The target was a DUF3077 domain-containing protein from Acinetobacter.

Target sequence: MPNQINKTAANHLEDAQVYLESLESVLLRLYTSYDQCDLSDDKAKAMLSVCEVLANGALEDIESASVKTKLYISAYIDLANGIVVTIDELSDFNLAKGHTAAAIHGLFLVAGQLKESLETAVYAVMKGGAA

Starting nanobody, numbered sequentially along the chain: QLQLVESGGGLVQAGGSLRLSCTASGFSRRMGWFRQGPGKEREFVASITAKVGYTYYADSVKGRFTISRDNAKNTLYLQMNSLKSEDTAVYYCAASLSFTRFNLAYYGYWGKGTRVTVSS

Predicted structure:
């Protein structure tokens, strides 16, 4: 059976997972740069800007999926929004250096957990059918 | 405490234009316009993020309405062109501390609304 499904809830959730995988990679690199004291303010701001784009992309895809399914996915929207908000707060560099590194590491872990949790939603949407 | 005050509503003939304004007294991450027609539920119209200015539009208004923001004046605008009788509604300015685009549940701050009537 050809996979001609376009712009379905499952496609949106899978695209969100791609955004989150990319976000994980950039956050890990940013964290190790903090840990090695090899990070200028300009580099950090540039990397956080990329993180914001990736996180917002994931949020938008999860939101778009929520319109197309009867399944409860508001928790995924809430977590994705929290990731975007936290990145936005960090871009101002109001936190102490140590607190910023810990926050970046926490975001890396949460992004990975959300990515993994979305697999359950993808499976449920594909079995239950999108509305 | 974030306060929103709308203005610019009125009576206009079909095919005409109106510009709504909304002055905000505080911080938000996304602002938008919602509307409620006679006997209908409140529905999303358009939204814009405060920092970058990313916009999102309901399908029913895309291409006819333009949302914009003047950060210096902390003022949100909705330019409504090619108005139809179906656009008749009370238009509400709304603000959110989240980045979500259109879900009413995530907008925690609301103005009192401004009435737009489109005559045929």
């Amino acid at each position: 059976m050809p996979n001609q499904i376009n712009k379905t809830a499952a496609n949106h959730l899978e695209d969100a997972q791609v955004y989150l995988e990319s976000l994980e990679s950039v956050l890990l690199r940013l964290y190790t740069s903090y840990d090695q004291c090899d990070l200028s303010d300009d580099k950090a701001k540039a990397m956080l800007s990329v993180c914001e784009v990736l996180a917002n992309g994931a949020l938008e895809d999860i939101e778009s999926a929520s319109v197309k399914t009867k399944l409860y996915i508001s928790a995924y929207i809430d977590l994705a929004n929290g990731i975007v908000v936290t990145i936005d707060e960090l871009s101002d560099f109001n936190l102490a250096k140590g607190h910023t590194a810990a926050a970046i590491h926490g975001l890396f872990l949460v992004a990975g957990q959300l990515k993994e949790s979305l697999e359950t939603a993808v499976y449920a949407v594909m079995k239950g059918g999108a509305a | 405490q974030l306060q929103l005050v709308e203005s610019g509503g009125g009576l206009v003939q079909a095919g005409g234009s109106l510009r709504l304004s909304c002055t905000a007294s505080g911080f938000s991450r996304r602002m938008g316009w919602f509307r409620q027609g006679p006997g209908k539920e409140r529905e999303f119209v358009a939204s814009i993020t405060a920092k970058v200015g990313y916009t999102y539009y309901a399908d029913s208004v895309k291409g006819r309405f333009t949302i914009s923001r003047d950060n210096a004046k902390n003022t949100l605008y909705l330019q409504m062109n090619s108005l139809k009788s179906e656009d008749t509604a009370v238009y509400y300015c709304a603000a959110s501390l989240s980045f979500t685009r259109f879900n009413l549940a995530y907008y925690g701050y609301w103005g009192k609304g401004t009435r737009v009537t489109v005559s045929s």

All structures here were computed models of the binder on its target, and all binding outcomes were predictions rather than measurements.

Round 1 made the swap R101H in the binder's CDR3 loop and scored far below the starting design. Binder R101 had formed a salt bridge with target E63, hydrogen bonded to target S64 and the backbone of E60, and rested against both glutamates. Histidine is shorter and mostly uncharged, so it probably could not stand in fully for arginine. The variant could not be placed reliably on the target, and the starting design remained the template, the best design so far and the base for the next swap.

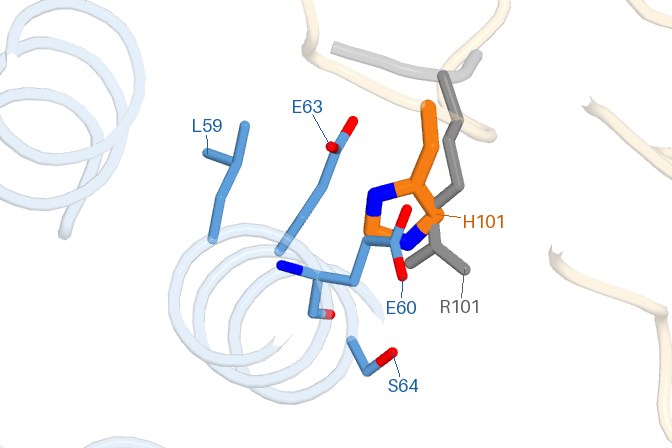
R101H beside target L59, E60, E63 and S64, with the old side chain in gray, the new one in orange and target residues in blue. Throughout, dashed lines are the polar contacts of just the one model drawn; the text follows the consensus of the predictions, so the two can differ.

F99T, also in CDR3, brought a large predicted loss in round 2. Binder F99 had lain against V84, V85 and D88 on a target helix, with its backbone hydrogen bonded to target N81. The threonine variant had no dependable binding position. A small, polar side chain was presumably a poor cover for the valines.

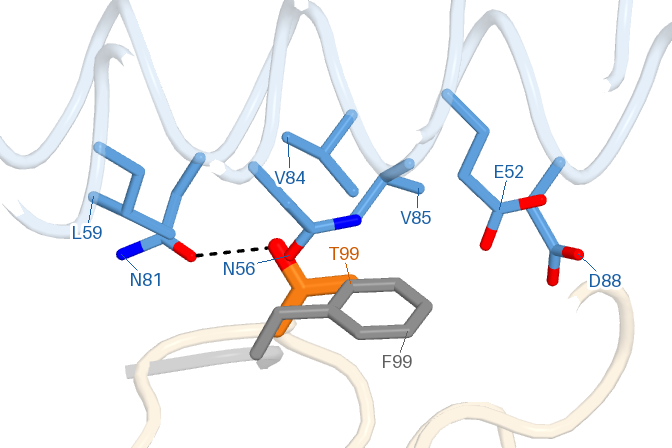
F99T shown with target residues including N81, V84, V85 and D88.

In round 3, the CDR2 swap V52R gave a large predicted gain. Binder V52 had made no consistent contact with the target, whereas R52 formed a salt bridge with target E52 and a hydrogen bond with target S49. The longer, positive side chain apparently reached polar partners that valine could not use. V52R was carried forward into the template.

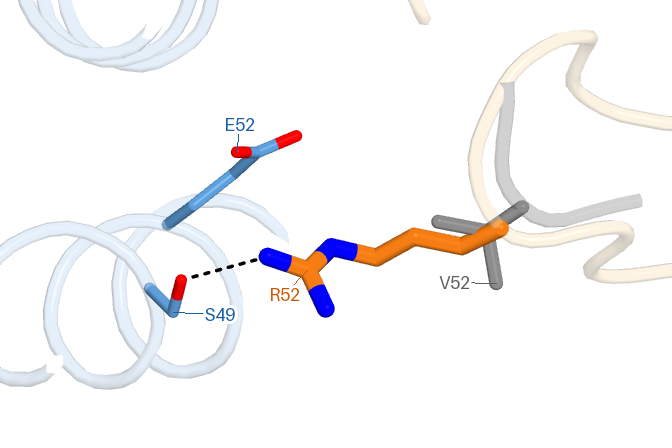
Binder swap V52R next to target S49 and E52.

Round 4 tried R30P in CDR1, which scored far below the new template. Binder R30 had only grazed target E60, so its contacts did not explain a loss this large, and the variant's placement was too uncertain to interpret. Proline restricts the backbone and lacks an amide hydrogen, which may have disturbed the shape of the loop.

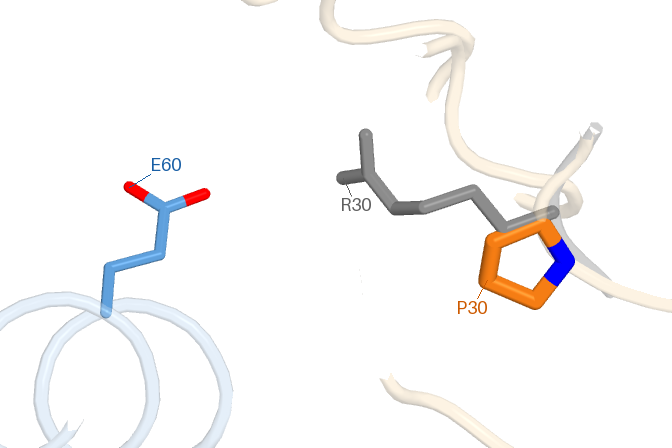
R30P overlaid on the earlier design's pose, near target E60.

The swap in round 5 was R101E, and the result was a large predicted loss. No reliable complex emerged. Glutamate put a negative charge where binder R101 had sat against target E60 and E63, so it likely replaced the salt bridge with repulsion.

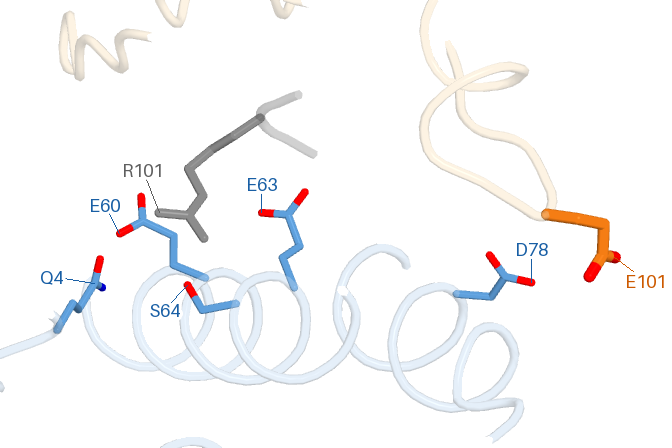
R101E superimposed on the earlier design's pose, with target residues including E60, E63 and S64.

R101D followed in round 6 and also scored far below the template. Again the model settled on no clear arrangement of the two proteins. Aspartate carried the same charge as target E60 and E63, and it was probably also too short to reproduce the arginine's hydrogen bonds to target S64 and the E60 backbone.

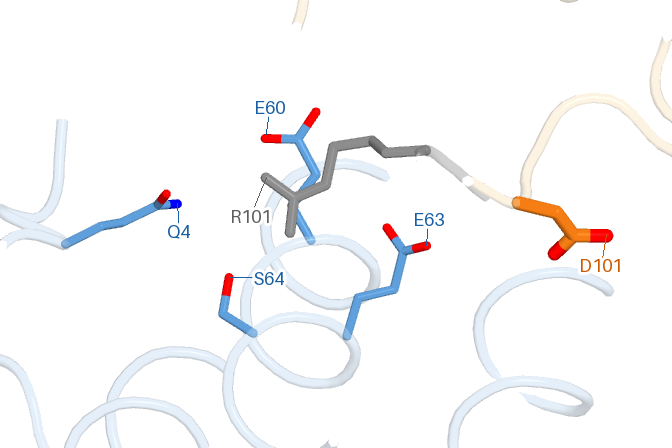
R101D laid over the earlier design's pose, beside target E60, E63 and S64.

Round 7 returned to CDR1 with R29H, for a large predicted loss. Binder R29 had leaned on target V85 while forming salt bridges with target D88 and E89. The histidine variant's position on the target was uncertain. Arginine plausibly suited this spot because its long stem could cover the valine while its charged tip reached the acids.

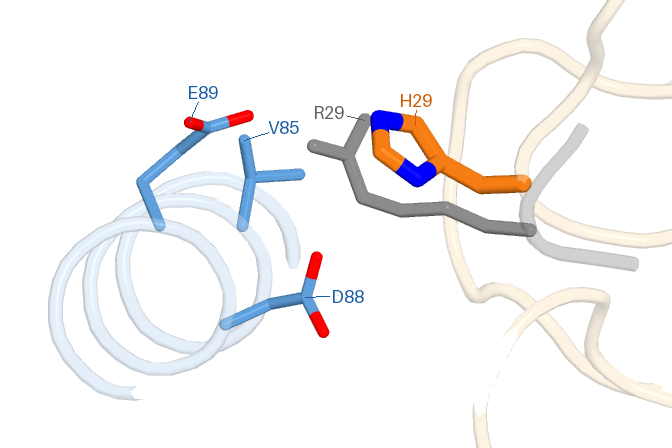
R29H with target V85, D88 and E89.

With F102D in CDR3, round 8 scored below the template. The ring of binder F102 had rested on target E63 and V67, and aspartate gave up that packing while bringing a negative charge close to E63. Elsewhere, binder R101 lost its hydrogen bond to the target E60 backbone, and binder Y106 lost contact with target I77. A new contact between binder Y54 and target N56 evidently did not make up the difference.

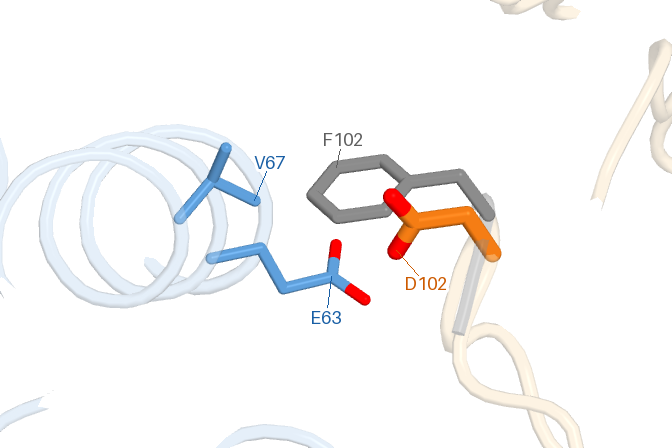
F102D alongside target E63 and V67.

Round 9 swapped another CDR3 residue, T100V, and produced a predicted gain. In the template, binder T100 had touched target L59, E63 and N81, and V100 kept the contacts with E63 and N81. The backbone of binder N103 gained a hydrogen bond to target E63, while binder R101 stopped packing against that glutamate. Valine is close to threonine in shape but has a methyl in place of the hydroxyl, which may have let the loop settle more favorably, although the contacts did not establish a cause. The template now carried V52R and T100V.

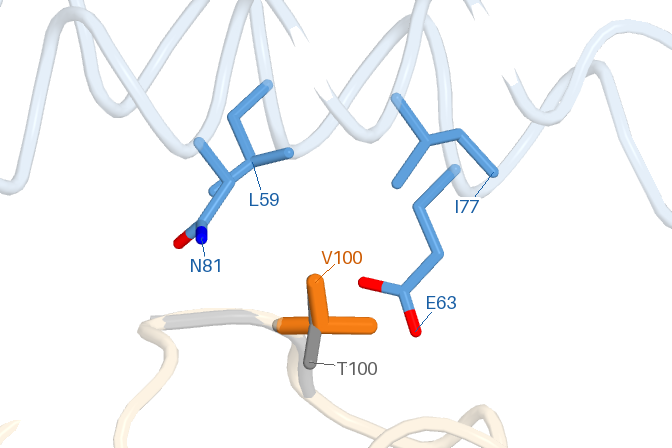
T100V among target L59, E63, I77 and N81.

A large predicted loss came from F99Q in round 10. Binder Q99 kept the backbone hydrogen bond to target N81 and still touched target V84, but it no longer packed against V85 or D88. Together with the threonine result, this suggested that the position depended on a broad, nonpolar side chain lying across the helix.

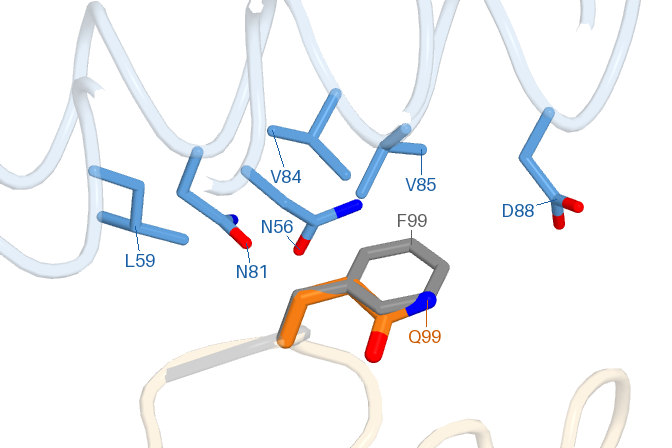
F99Q and nearby target residues, including N81, V84, V85 and D88.

Round 11 tested F102R, which scored far below the template. The backbone hydrogen bond to target E63 survived, but the side chain's packing against target E63 and V67 disappeared. Binder R101 gained a salt bridge with target E60, which was not enough to compensate. Since both a negative and a positive replacement had lost, the ring's packing seemed to be what mattered here. The contacts did not explain why the loss was larger with arginine.

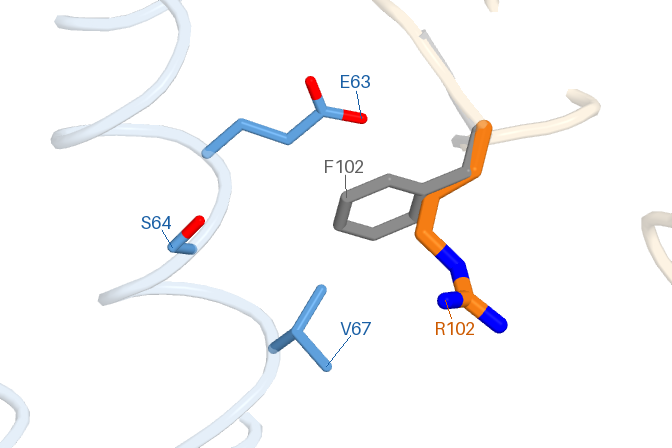
F102R near target E63, S64 and V67.

Y106N, further along CDR3, gave a predicted loss in round 12. Binder Y106 had lain against target I77 and D78 and hydrogen bonded to D78. Asparagine can also form hydrogen bonds, but it made no lasting contact, probably for lack of reach. The backbone bond from binder N103 to target E63 was lost as well, although binder Y54 and R101 picked up packing against target N56 and E63, respectively.

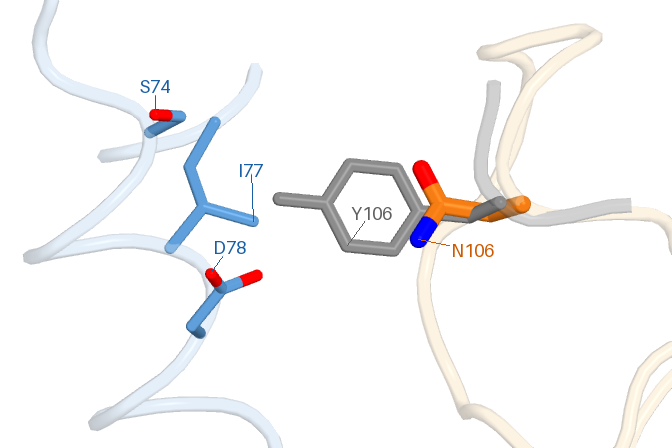
Y106N with target S74, I77 and D78.

In round 13, R52L in CDR2 scored below the template. Binder R52 had hydrogen bonded to target S49 and had both packed against and formed a salt bridge with target E52. Leucine, like the original valine, found no stable partner there. This supported the reading that the position benefited from a long side chain with a charged, hydrogen bonding tip.

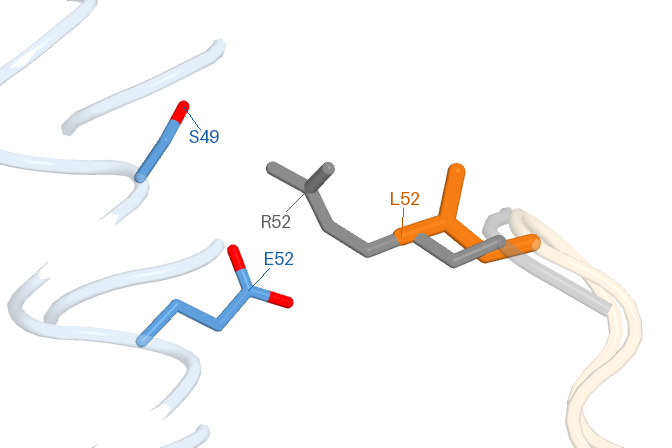
Binder swap R52L beside target S49 and E52.

Round 14 repeated R101E, now on the template containing T100V, and again gave a large predicted loss. This time the modeled complex could be interpreted. Binder E101 still touched target E60 and kept its backbone hydrogen bond to target E63, but its negative charge sat close to both. The salt bridge was gone, along with the hydrogen bonds to target S64 and the E60 backbone. Those changes apparently outweighed new packing between binder Y56 and target E60.

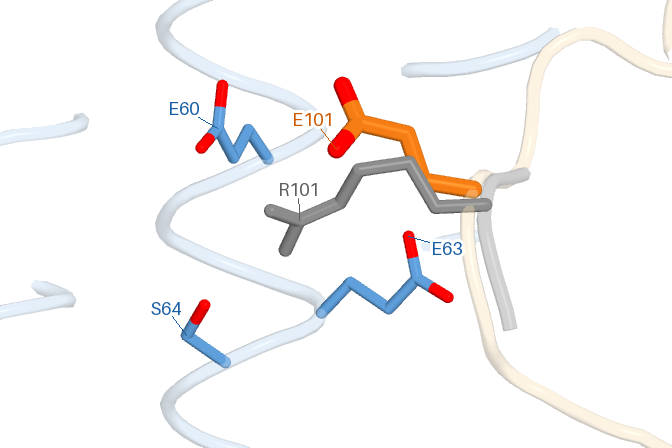
R101E next to target E60, E63 and S64.

R101H was tried again in round 15 and scored below the template, a milder loss than in round 1. Binder H101 nestled against target N56, L59, E60 and E63, and hydrogen bonded to E63 through both side chain and backbone. It lacked the arginine's salt bridge and its bonds to target S64 and the E60 backbone, which probably cost more than the extra packing returned. Elsewhere, binder Y56 engaged target E60 and binder K51 bonded to the target D88 backbone, while binder R29 lost its salt bridge with D88 and binder F102 came off target V67.

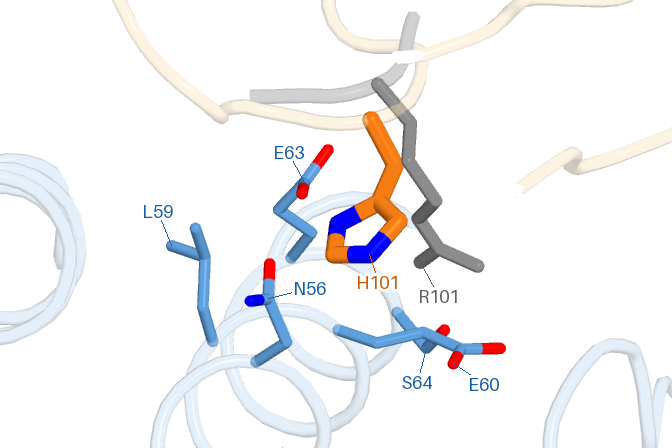
R101H among target N56, L59, E60, E63 and S64.

For round 16 the swap was R101Y, a large predicted loss. Tyrosine retained only the packing against target E60 and the backbone hydrogen bond to target E63. Binder K51 gained hydrogen bonds to target S91 and the D88 backbone, and binder Y56 touched E60, but binder R29 lost its salt bridge with D88. Like the other replacements at 101, tyrosine lacked the long, positive side chain that this acidic patch appeared to favor.

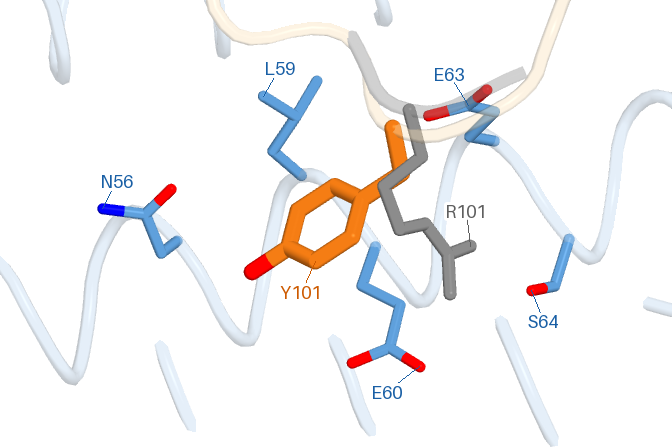
R101Y shown with target N56, L59, E60, E63 and S64.

Round 17 introduced Y106L and scored far below the template. The variant had no trustworthy placement on the target. Leucine might in principle have packed against target I77, but its side chain could not supply the hydrogen bond to target D78. With asparagine also losing, tyrosine's combination of ring and hydroxyl seemed important, though the contacts left leucine's larger loss unexplained.

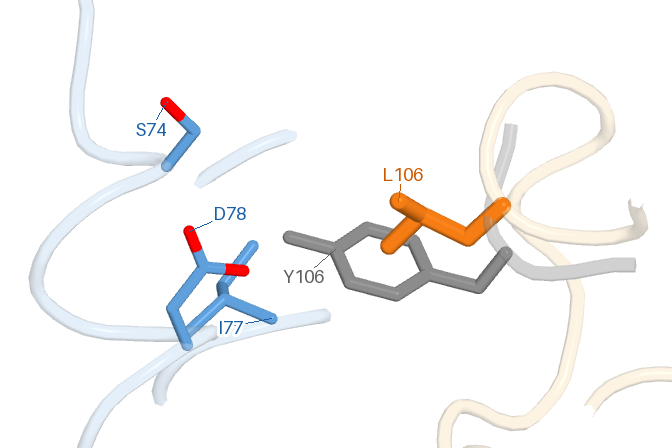
Y106L near target S74, I77 and D78.

In round 18, the CDR3 swap N103L yielded a predicted gain. Binder N103 had engaged target E63 only through a backbone hydrogen bond. Leucine kept that bond and added packing against E63, plausibly along the nonpolar part of the glutamate side chain. The gain came even though binder R29 lost its salt bridge with target D88, and N103L joined the template.

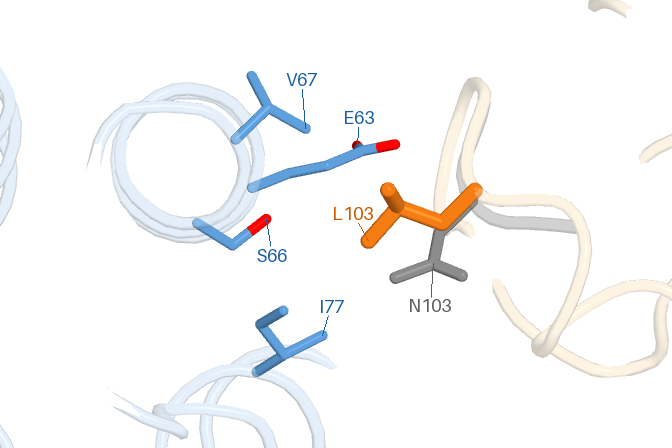
N103L beside target E63, S66, V67 and I77.

The best design of the series carried V52R, T100V and N103L. It scored far above the starting design, and its interface was modeled with confidence.

Final sequence: QLQLVESGGGLVQAGGSLRLSCTASGFSRRMGWFRQGPGKEREFVASITAKRGYTYYADSVKGRFTISRDNAKNTLYLQMNSLKSEDTAVYYCAASLSFVRFLLAYYGYWGKGTRVTVSS

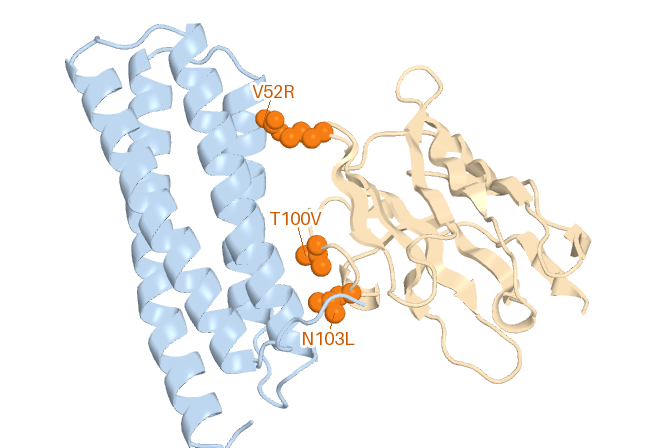
The whole final complex, with the target in pale blue, the binder in pale orange and the side chains changed by V52R, T100V and N103L as orange spheres.

Overall, the predictions favored a binder that met this target's acidic helices with long, positive side chains at specific positions. Binder R101 paired with target E63, binder R52 with target E52, and binder R29 with target E89. Binder K51 also formed salt bridges with target D88 and D92, although it was never swapped.

The nonpolar patches favored aromatic rings: binder F99 over target V84 and V85, binder F102 over target V67, and binder Y106 against target I77 with a hydrogen bond to D78. Target E63 was central, accepting backbone hydrogen bonds from binder residues 101 to 103. Beside it, nonpolar valine at binder position 100 and leucine at 103 scored above polar residues of similar size.

The predictions disfavored acidic side chains near target E60 and E63, either charge in place of binder F102, smaller nonaromatic residues at binder positions 99 and 106, and proline at 30. Every tested replacement of the binder's arginines at 29, 52 and 101 was a predicted loss.